Edits to a nanobody against a bacterial DUF59 domain-containing protein

Target sequence: MRDYNPLSILREPEHPKPDTPLEPPRAVQPVATTPATSPEASSSANSTLPKDFPPLDPAPGSVEERVAAAIKECYDPEIPVNIYELGLIYAIEVNADEHAMITMTLTAPNCPAAQSLPLEVQRRVEAVEGVNTAEVDITFFPQWTPDKMSDAAKLQLNIL

Starting nanobody sequence: QVQLQESGGGLVQAGGSLRLTCALSERISDNYGMGWFRQPPGKEREFVASLRRRGEITHYTDSVKGRFTISRDNAENTLYLQMNSLKTEDTAVYYCAAYRNIGHPGGGRFMYWGQGTQVTVSS

A model of the two together, with the target as the first chain:
Amino acid sequence: MRDYNPLSILREPEHPKPDTPLEPPRAVQPVATTPATSPEASSSANSTLPKDFPPLDPAPGSVEERVAAAIKECYDPEIPVNIYELGLIYAIEVNADEHAMITMTLTAPNCPAAQSLPLEVQRRVEAVEGVNTAEVDITFFPQWTPDKMSDAAKLQLNIL
Amino acid sequence: QVQLQESGGGLVQAGGSLRLTCALSERISDNYGMGWFRQPPGKEREFVASLRRRGEITHYTDSVKGRFTISRDNAENTLYLQMNSLKTEDTAVYYCAAYRNIGHPGGGRFMYWGQGTQVTVSS
């Protein structure tokens, strides 16, 4: 009987023993002008896999926003939080041909959901208005950690 | 259908090297990625290295970058993991895997796992 317990990763995130009690405080804050200043526009570079976790921030009213909403209907079988809030989605891309590419991971490579969850994501995304076809690309790099959960998910799991 | 079998594990002193081999029982479609994973004692299985598309896309977990090299020999239907400068924290059961994305046409299982080979690094 295989005993997989994804909640074990939520109890005690690994904890390195850092300790630097004498770290001096960082420098002072700059004088903030009004935030109406438009920052330089940095267009996102098109890369195969995220190295850093850029925020998933679909534009309001976009197809990507509807795709994200559909993915929020998918749940990990062991953790009562949808997989979007759990931080399993690394990228959502919809091209001009209405093909959606979802880059996602799992809480562990041998997770029991590995066979079913990506199929559910693909089916739900294909049902979204503005999506003709969908692919789900599973990646194990970078590896998921509990720090990738949203604050709302951490609150729902009572991790405070 | 497709079976993966790891070999080459064993006991080695820290600083040493091992080469793991994963033999596939038959050729696998190019839409599968290949990877190595490990399960340290008492921990969950974790990612080590992966390669896709004839080796053009490779990834390594940070703790092995620069020490481990993943490679594939399509003519021999074999995946390798060269492990150099081994450390005691590299002790684990090492698994090879083949996995595909979802939504590509074609049959076959989403993921195939080998049975694992033990690597033990002593200080």

The site spans a helical stretch of the target around Pro118 and Gln122, a strand running through Glu135, Val136, Asp137 and Ile138, and loops carrying Pro109, Asn110, Phe140 and Phe141. The nanobody's CDR3 lies along the helix and strand, CDR2 reaches Asp137 and Phe141, and framework residues cover the loops. Both chains are numbered sequentially, without an antibody numbering scheme.

All structures and effects on binding described here are computed, not measured. Each round edits the template, the best design so far, and is compared with it.

Round 1 puts arginine in place of Asn101 and isoleucine in place of Gly103, both in CDR3. Asn101 hydrogen-bonds to the target's Glu135 and rests against Val136 and Asp137, while Gly103 only grazes Gln122, Ala134 and Glu135. The result is a predicted gain, and the variant becomes the template. In a new pose, Arg101 forms a salt bridge with Glu135 and lies against Asp137. Ile103 also meets Glu135 and makes a backbone hydrogen bond to Gln122. A positive charge plausibly suits this acidic strand, though either edit could be responsible.

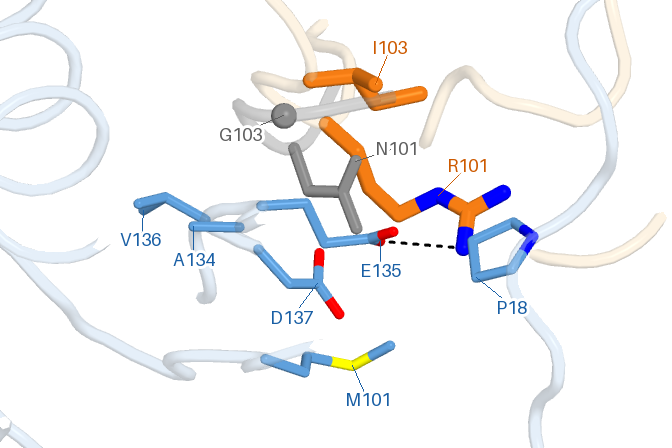
Arg101 and Ile103 near Glu135, Val136 and Asp137, with the old binder laid onto the new pose, old side chains in gray, new ones in orange and target residues in blue. In every panel, a dashed line is a polar contact in that particular model; the text follows the consensus of the predictions, so the two can differ.

Round 2 tries tyrosine in place of Ile57 in CDR2 and tryptophan in place of Ile102 in CDR3. Ile57 has no consistent partner. Ile102 nestles among the target's Pro118, Leu119, Gln122 and Ile138 and pairs its backbone with that of Val136. The variant scores far below the template, and no reliable pose emerges. Tryptophan may be too large for the space between helix and strand, but the tyrosine could also be at fault.

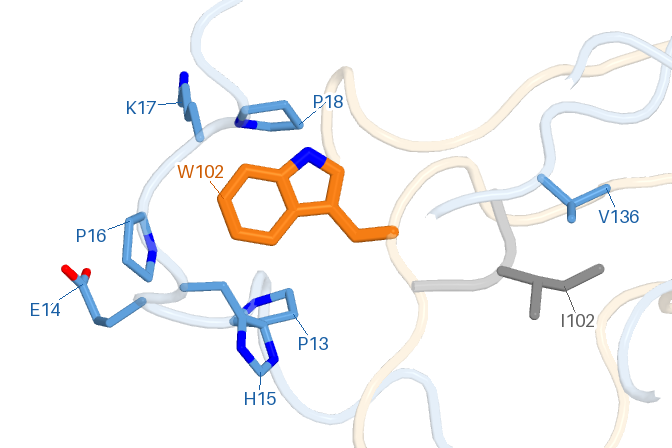
Tryptophan in place of Ile102, laid onto the earlier pose, with the target's Pro13 to Pro18 and Val136.

Leucine goes in place of both Ile28 in CDR1 and Pro105 in CDR3 for round 3. Ile28 makes no lasting contact, and Pro105 just brushes the target's Leu119 and Gln122. A large predicted loss follows, with the binder's position left uncertain. Such sparse contacts do not explain it, although altered loop shape is a possibility.

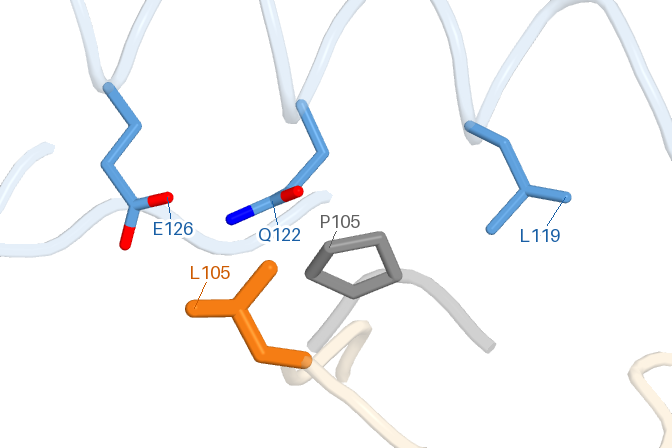
Leucine in place of Pro105, laid onto the earlier pose beside the target's Leu119, Gln122 and Glu126.

Round 4 combines tyrosine in place of Asn31 in CDR1 with glutamate in place of Tyr99 in CDR3. Asn31 has no regular target contact, whereas Tyr99 sits against the target's Phe140. This design ranks far worse and cannot be placed with confidence. Trading a ring for a negative charge beside a hydrophobic residue is probably unfavorable, though the effect of Tyr31 cannot be separated out.

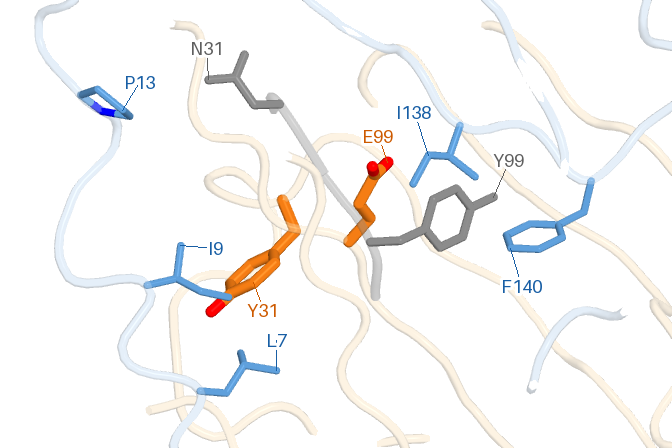
Glu99 and Tyr31 laid onto the earlier pose, with target residues including Pro13, Ile138 and Phe140.

In round 5, methionine stands in place of Tyr32 in CDR1 and histidine in place of Ile103. Tyr32 has no stable partner, and Ile103 contacts the target's Glu135 and Gln122. The pair scores below the template. The pose shifts, but His103 retains both contacts and Met32 adds none, so the contacts leave the loss unexplained.

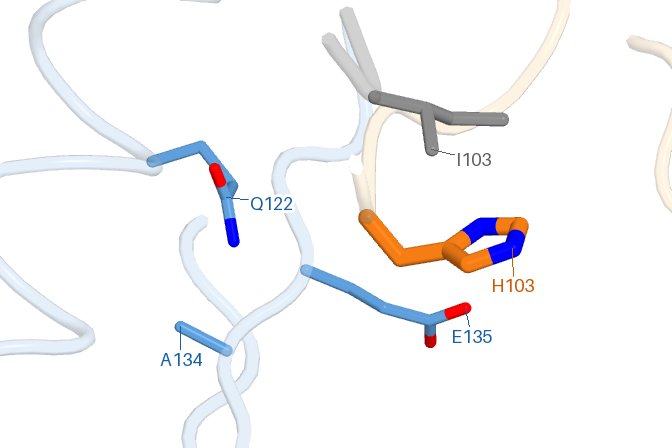
Histidine in place of Ile103, with the target's Gln122, Ala134 and Glu135.

Round 6 places glycine in place of Arg52 in CDR2 and leucine in place of Ile103. Arg52 forms a salt bridge with the target's Asp137, while Ile103 touches Glu135 and bonds through its backbone to Gln122. The outcome is a predicted loss. In a different pose, Gly52 holds nothing and Leu103 keeps only the Glu135 contact. The missing charge pair is a likely cause, perhaps along with the missing hydrogen bond.

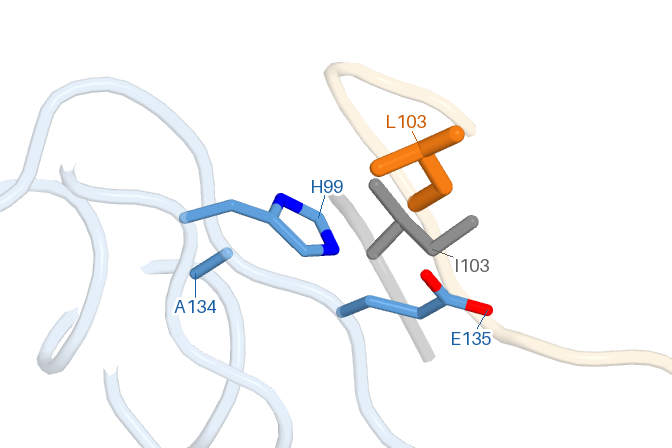
Leucine in place of Ile103 near the target's His99, Ala134 and Glu135, with the old binder laid onto the new pose.

Round 7 pairs tyrosine in place of Ile57, which lacks a consistent partner, with phenylalanine in place of Tyr99, which rests on the target's Phe140. The variant ranks far worse, and its pose is unresolved. Phenylalanine removes only a hydroxyl group, which may matter, but suspicion also falls on Tyr57, shared with round 2.

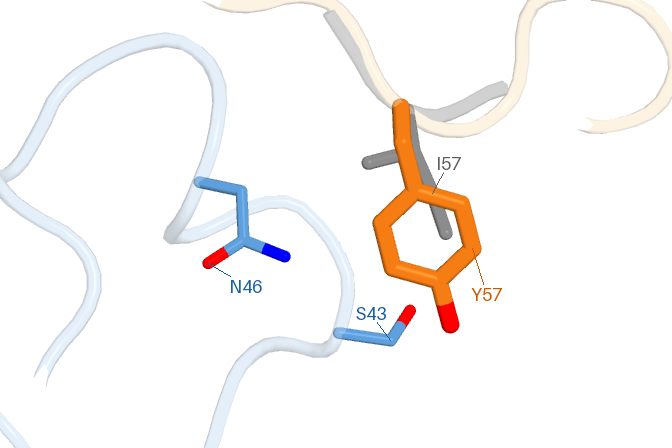
Tyrosine in place of Ile57, laid onto the earlier pose near the target's Ser43 and Asn46.

The edits in round 8 are histidine in place of Asn31 and leucine in place of Arg52. Of the old residues, only Arg52 engages the target, through its salt bridge to Asp137. The predicted loss is large. The binder adopts another pose, in which neither new residue holds a contact. Together with round 6, this suggests that Asp137 needs its positive partner, although His31 may add to the cost.

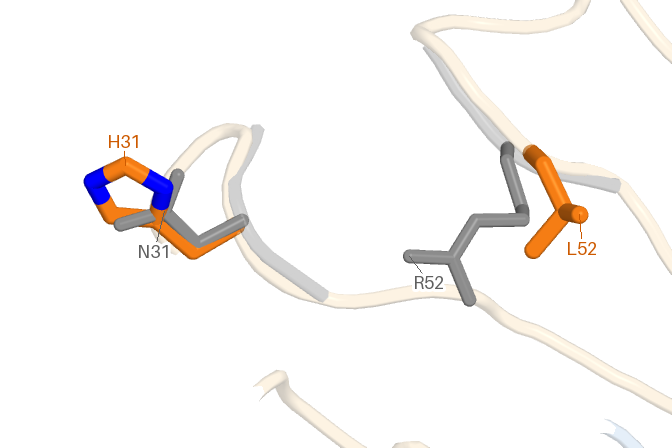
Leu52 and His31, with the old binder laid onto the new pose and no target residue close enough to draw.

Round 9 introduces aspartate in place of Ser29 in CDR1 and methionine in place of Ile57. Neither old residue regularly touches the target. The design scores about level with the template, which is retained. The pose shifts, but the new side chains are equally unengaged, which may be why they are tolerated.

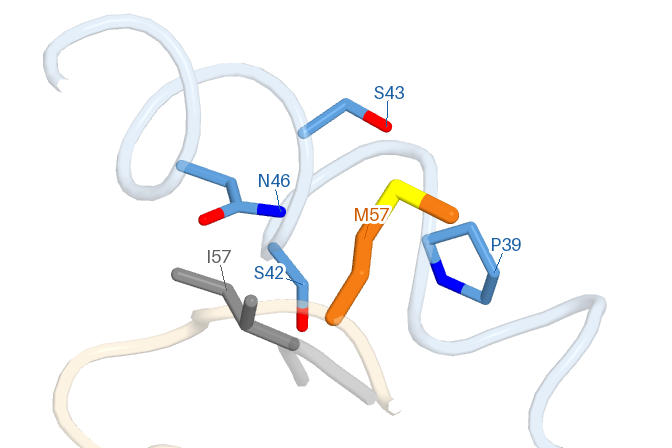
Methionine in place of Ile57 near the target's Pro39, Ser42, Ser43 and Asn46, with the old binder laid onto the new pose.

Round 10 uses methionine in place of Ile103, the neighbor of the target's Glu135 and Gln122, and valine in place of Pro105, which skims Leu119 and Gln122. The ranking is essentially unchanged, and the template stays. With a shift in pose, Met103 preserves the old contacts and Val105 reaches Arg123. Both positions appear to allow some variation.

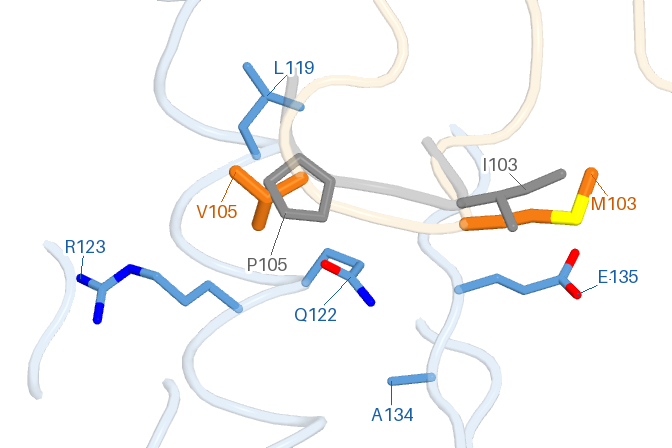
Met103 and Val105, with the target's Leu119, Gln122, Arg123, Ala134 and Glu135.

Round 11 sets threonine in place of Gly55 in CDR2 and tryptophan in place of Tyr99. Gly55 has no lasting contact, and Tyr99 leans on the target's Phe140. This variant scores above the template and replaces it. Trp99 keeps Phe140, extends to Ile138 and hydrogen-bonds to the Ile138 backbone. As the pose shifts, Thr55 meets the target's Glu14 and the binder's Ile102 settles against Val136. Tryptophan offers both a broad ring and a hydrogen bond donor, a plausible source of the gain, though Thr55 may share in it.

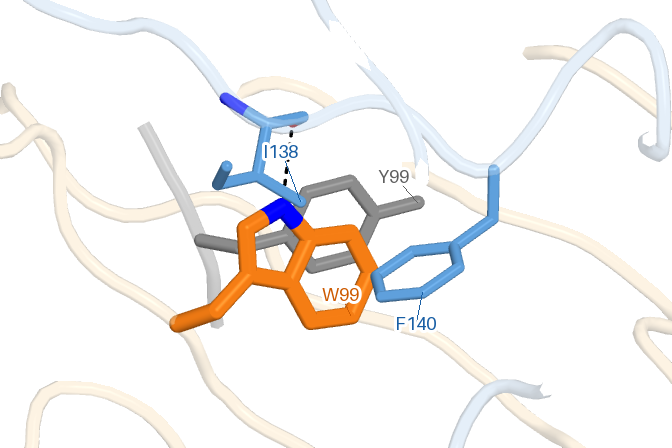
Tryptophan in place of Tyr99, with the target's Ile138 and Phe140.

For round 12, glycine is in place of Asn31 and tyrosine in place of Ile57. Asn31 remains unengaged, but in this template Ile57 lies against the target's Glu14, His15 and Pro16. The design ranks far worse. In a shifted pose, Tyr57 touches Pro35 instead, Gly31 finds no partner, and the framework's Arg45 loses contact with Pro109. Tyr57 has now accompanied large predicted losses with three different partner edits, suggesting that its bulky ring fits poorly.

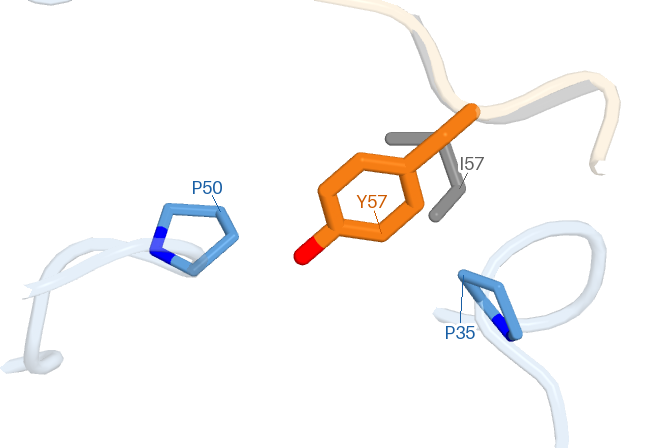
Tyrosine in place of Ile57 near the target's Pro35 and Pro50, with the old binder laid onto the new pose.

Round 13 puts arginine in place of Asn31, still without a regular contact, and proline in place of His59, a CDR2 residue resting on the target's Phe141. It brings a large predicted loss. The pose differs, yet Pro59 still touches Phe141 and Arg31 holds nothing. Proline may distort the local backbone. Alternatively, Asn31 may support its own loop, since every variant replacing it has fared badly.

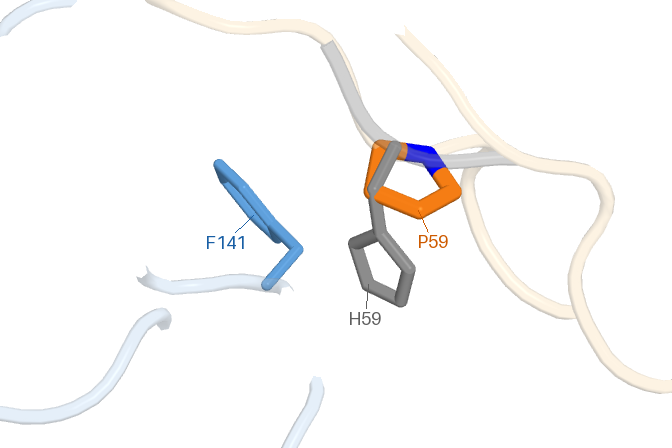
Proline in place of His59 beside the target's Phe141, with the old binder laid onto the new pose.

Round 14 tests leucine in place of His59, the partner of the target's Phe141, and valine in place of Gly106, a CDR3 residue with no stable contact. The variant scores below the template. In a shifted pose, Leu59 keeps Phe141 and adds Leu49, while Val106 stays unengaged. The contacts do not account for the loss. A flat ring may suit Phe141 better, or the loop may need glycine's flexibility.

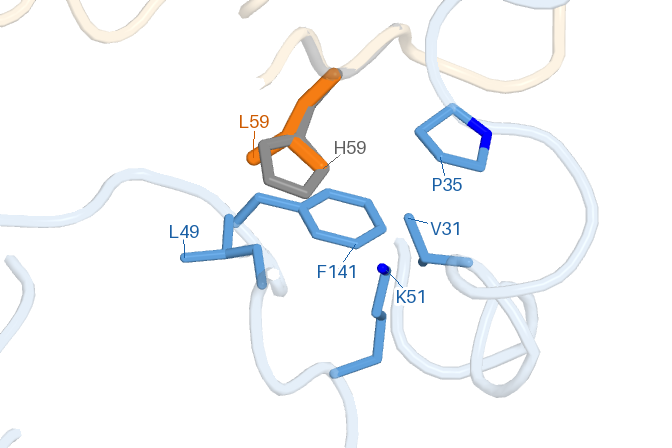
Leucine in place of His59 near the target's Leu49, Lys51 and Phe141, with the old binder laid onto the new pose.

Round 15 has glycine in place of Pro105 and isoleucine in place of Met111, both in CDR3. Pro105 here grazes the target's Gln122 and Glu126, and Met111 lies against Phe140. The design ranks better and becomes the template. Gly105 holds no contact, and Ile111 only lightly touches Leu106, Pro109, Gln115 and Phe140. With the pose shifted, the binder's His104 meets and hydrogen-bonds to Glu126, Ile102 gains contact with Ile138, and Phe110 leaves Ala114. The benefit seems indirect, perhaps from a loop that reseats its other residues, and cannot be assigned to either edit alone.

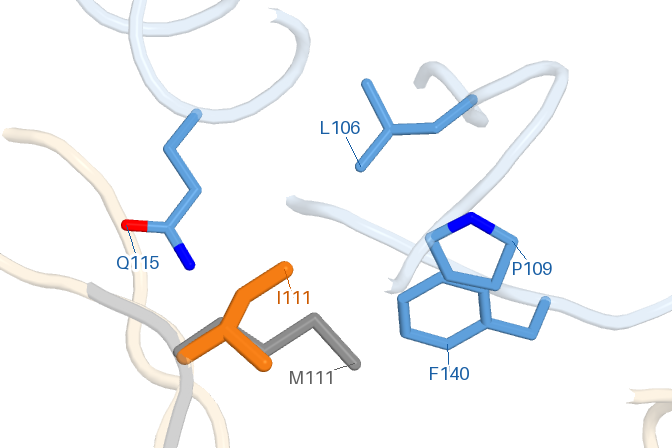
Isoleucine in place of Met111 near the target's Leu106, Pro109, Gln115 and Phe140, with the old binder laid onto the new pose.

The best design overall is that of round 15, carrying Thr55, Trp99, Arg101, Ile103, Gly105 and Ile111. It scores far above the starting nanobody, and its interface is predicted with confidence.

Final nanobody sequence: QVQLQESGGGLVQAGGSLRLTCALSERISDNYGMGWFRQPPGKEREFVASLRRRTEITHYTDSVKGRFTISRDNAENTLYLQMNSLKTEDTAVYYCAAWRRIIHGGGGRFIYWGQGTQVTVSS

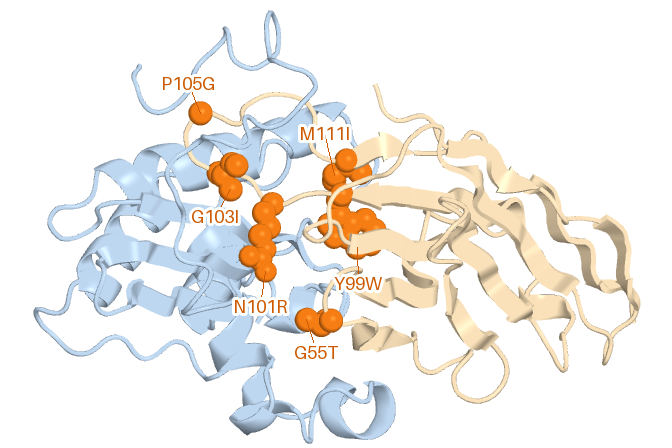
The whole final complex, with the target in pale blue, the binder in pale orange and side chains that differ from the start as orange spheres.

The predictions favor a binder that meets the target's acidic strand with positive charge and covers the neighboring hydrophobic surface. Arg52 pairs with Asp137, and Arg101 with both Glu135 and Asp137. Position 99 does best with tryptophan, which covers Ile138 and Phe140 and bonds to the strand's backbone. Ile102 supplies a compact hydrophobic side chain between helix and strand and pairs its backbone with Val136. Isoleucine or methionine at 103 lies against Glu135, and His104 offers a hydrogen bond to Glu126, with glycine beside it in the best design. His59 rests on Phe141, while the unedited Phe37, Arg45, Phe47, Phe110 and Trp113 cover the target's loops and helix.

The predictions disfavor replacing Arg52, Asn31 or His59, and placing tyrosine at 57, tryptophan at 102 or glutamate at 99. Because all edits came in pairs, these cautions are inferences, firmest for Arg52, Asn31 and Tyr57, where the losses recur with different partner edits.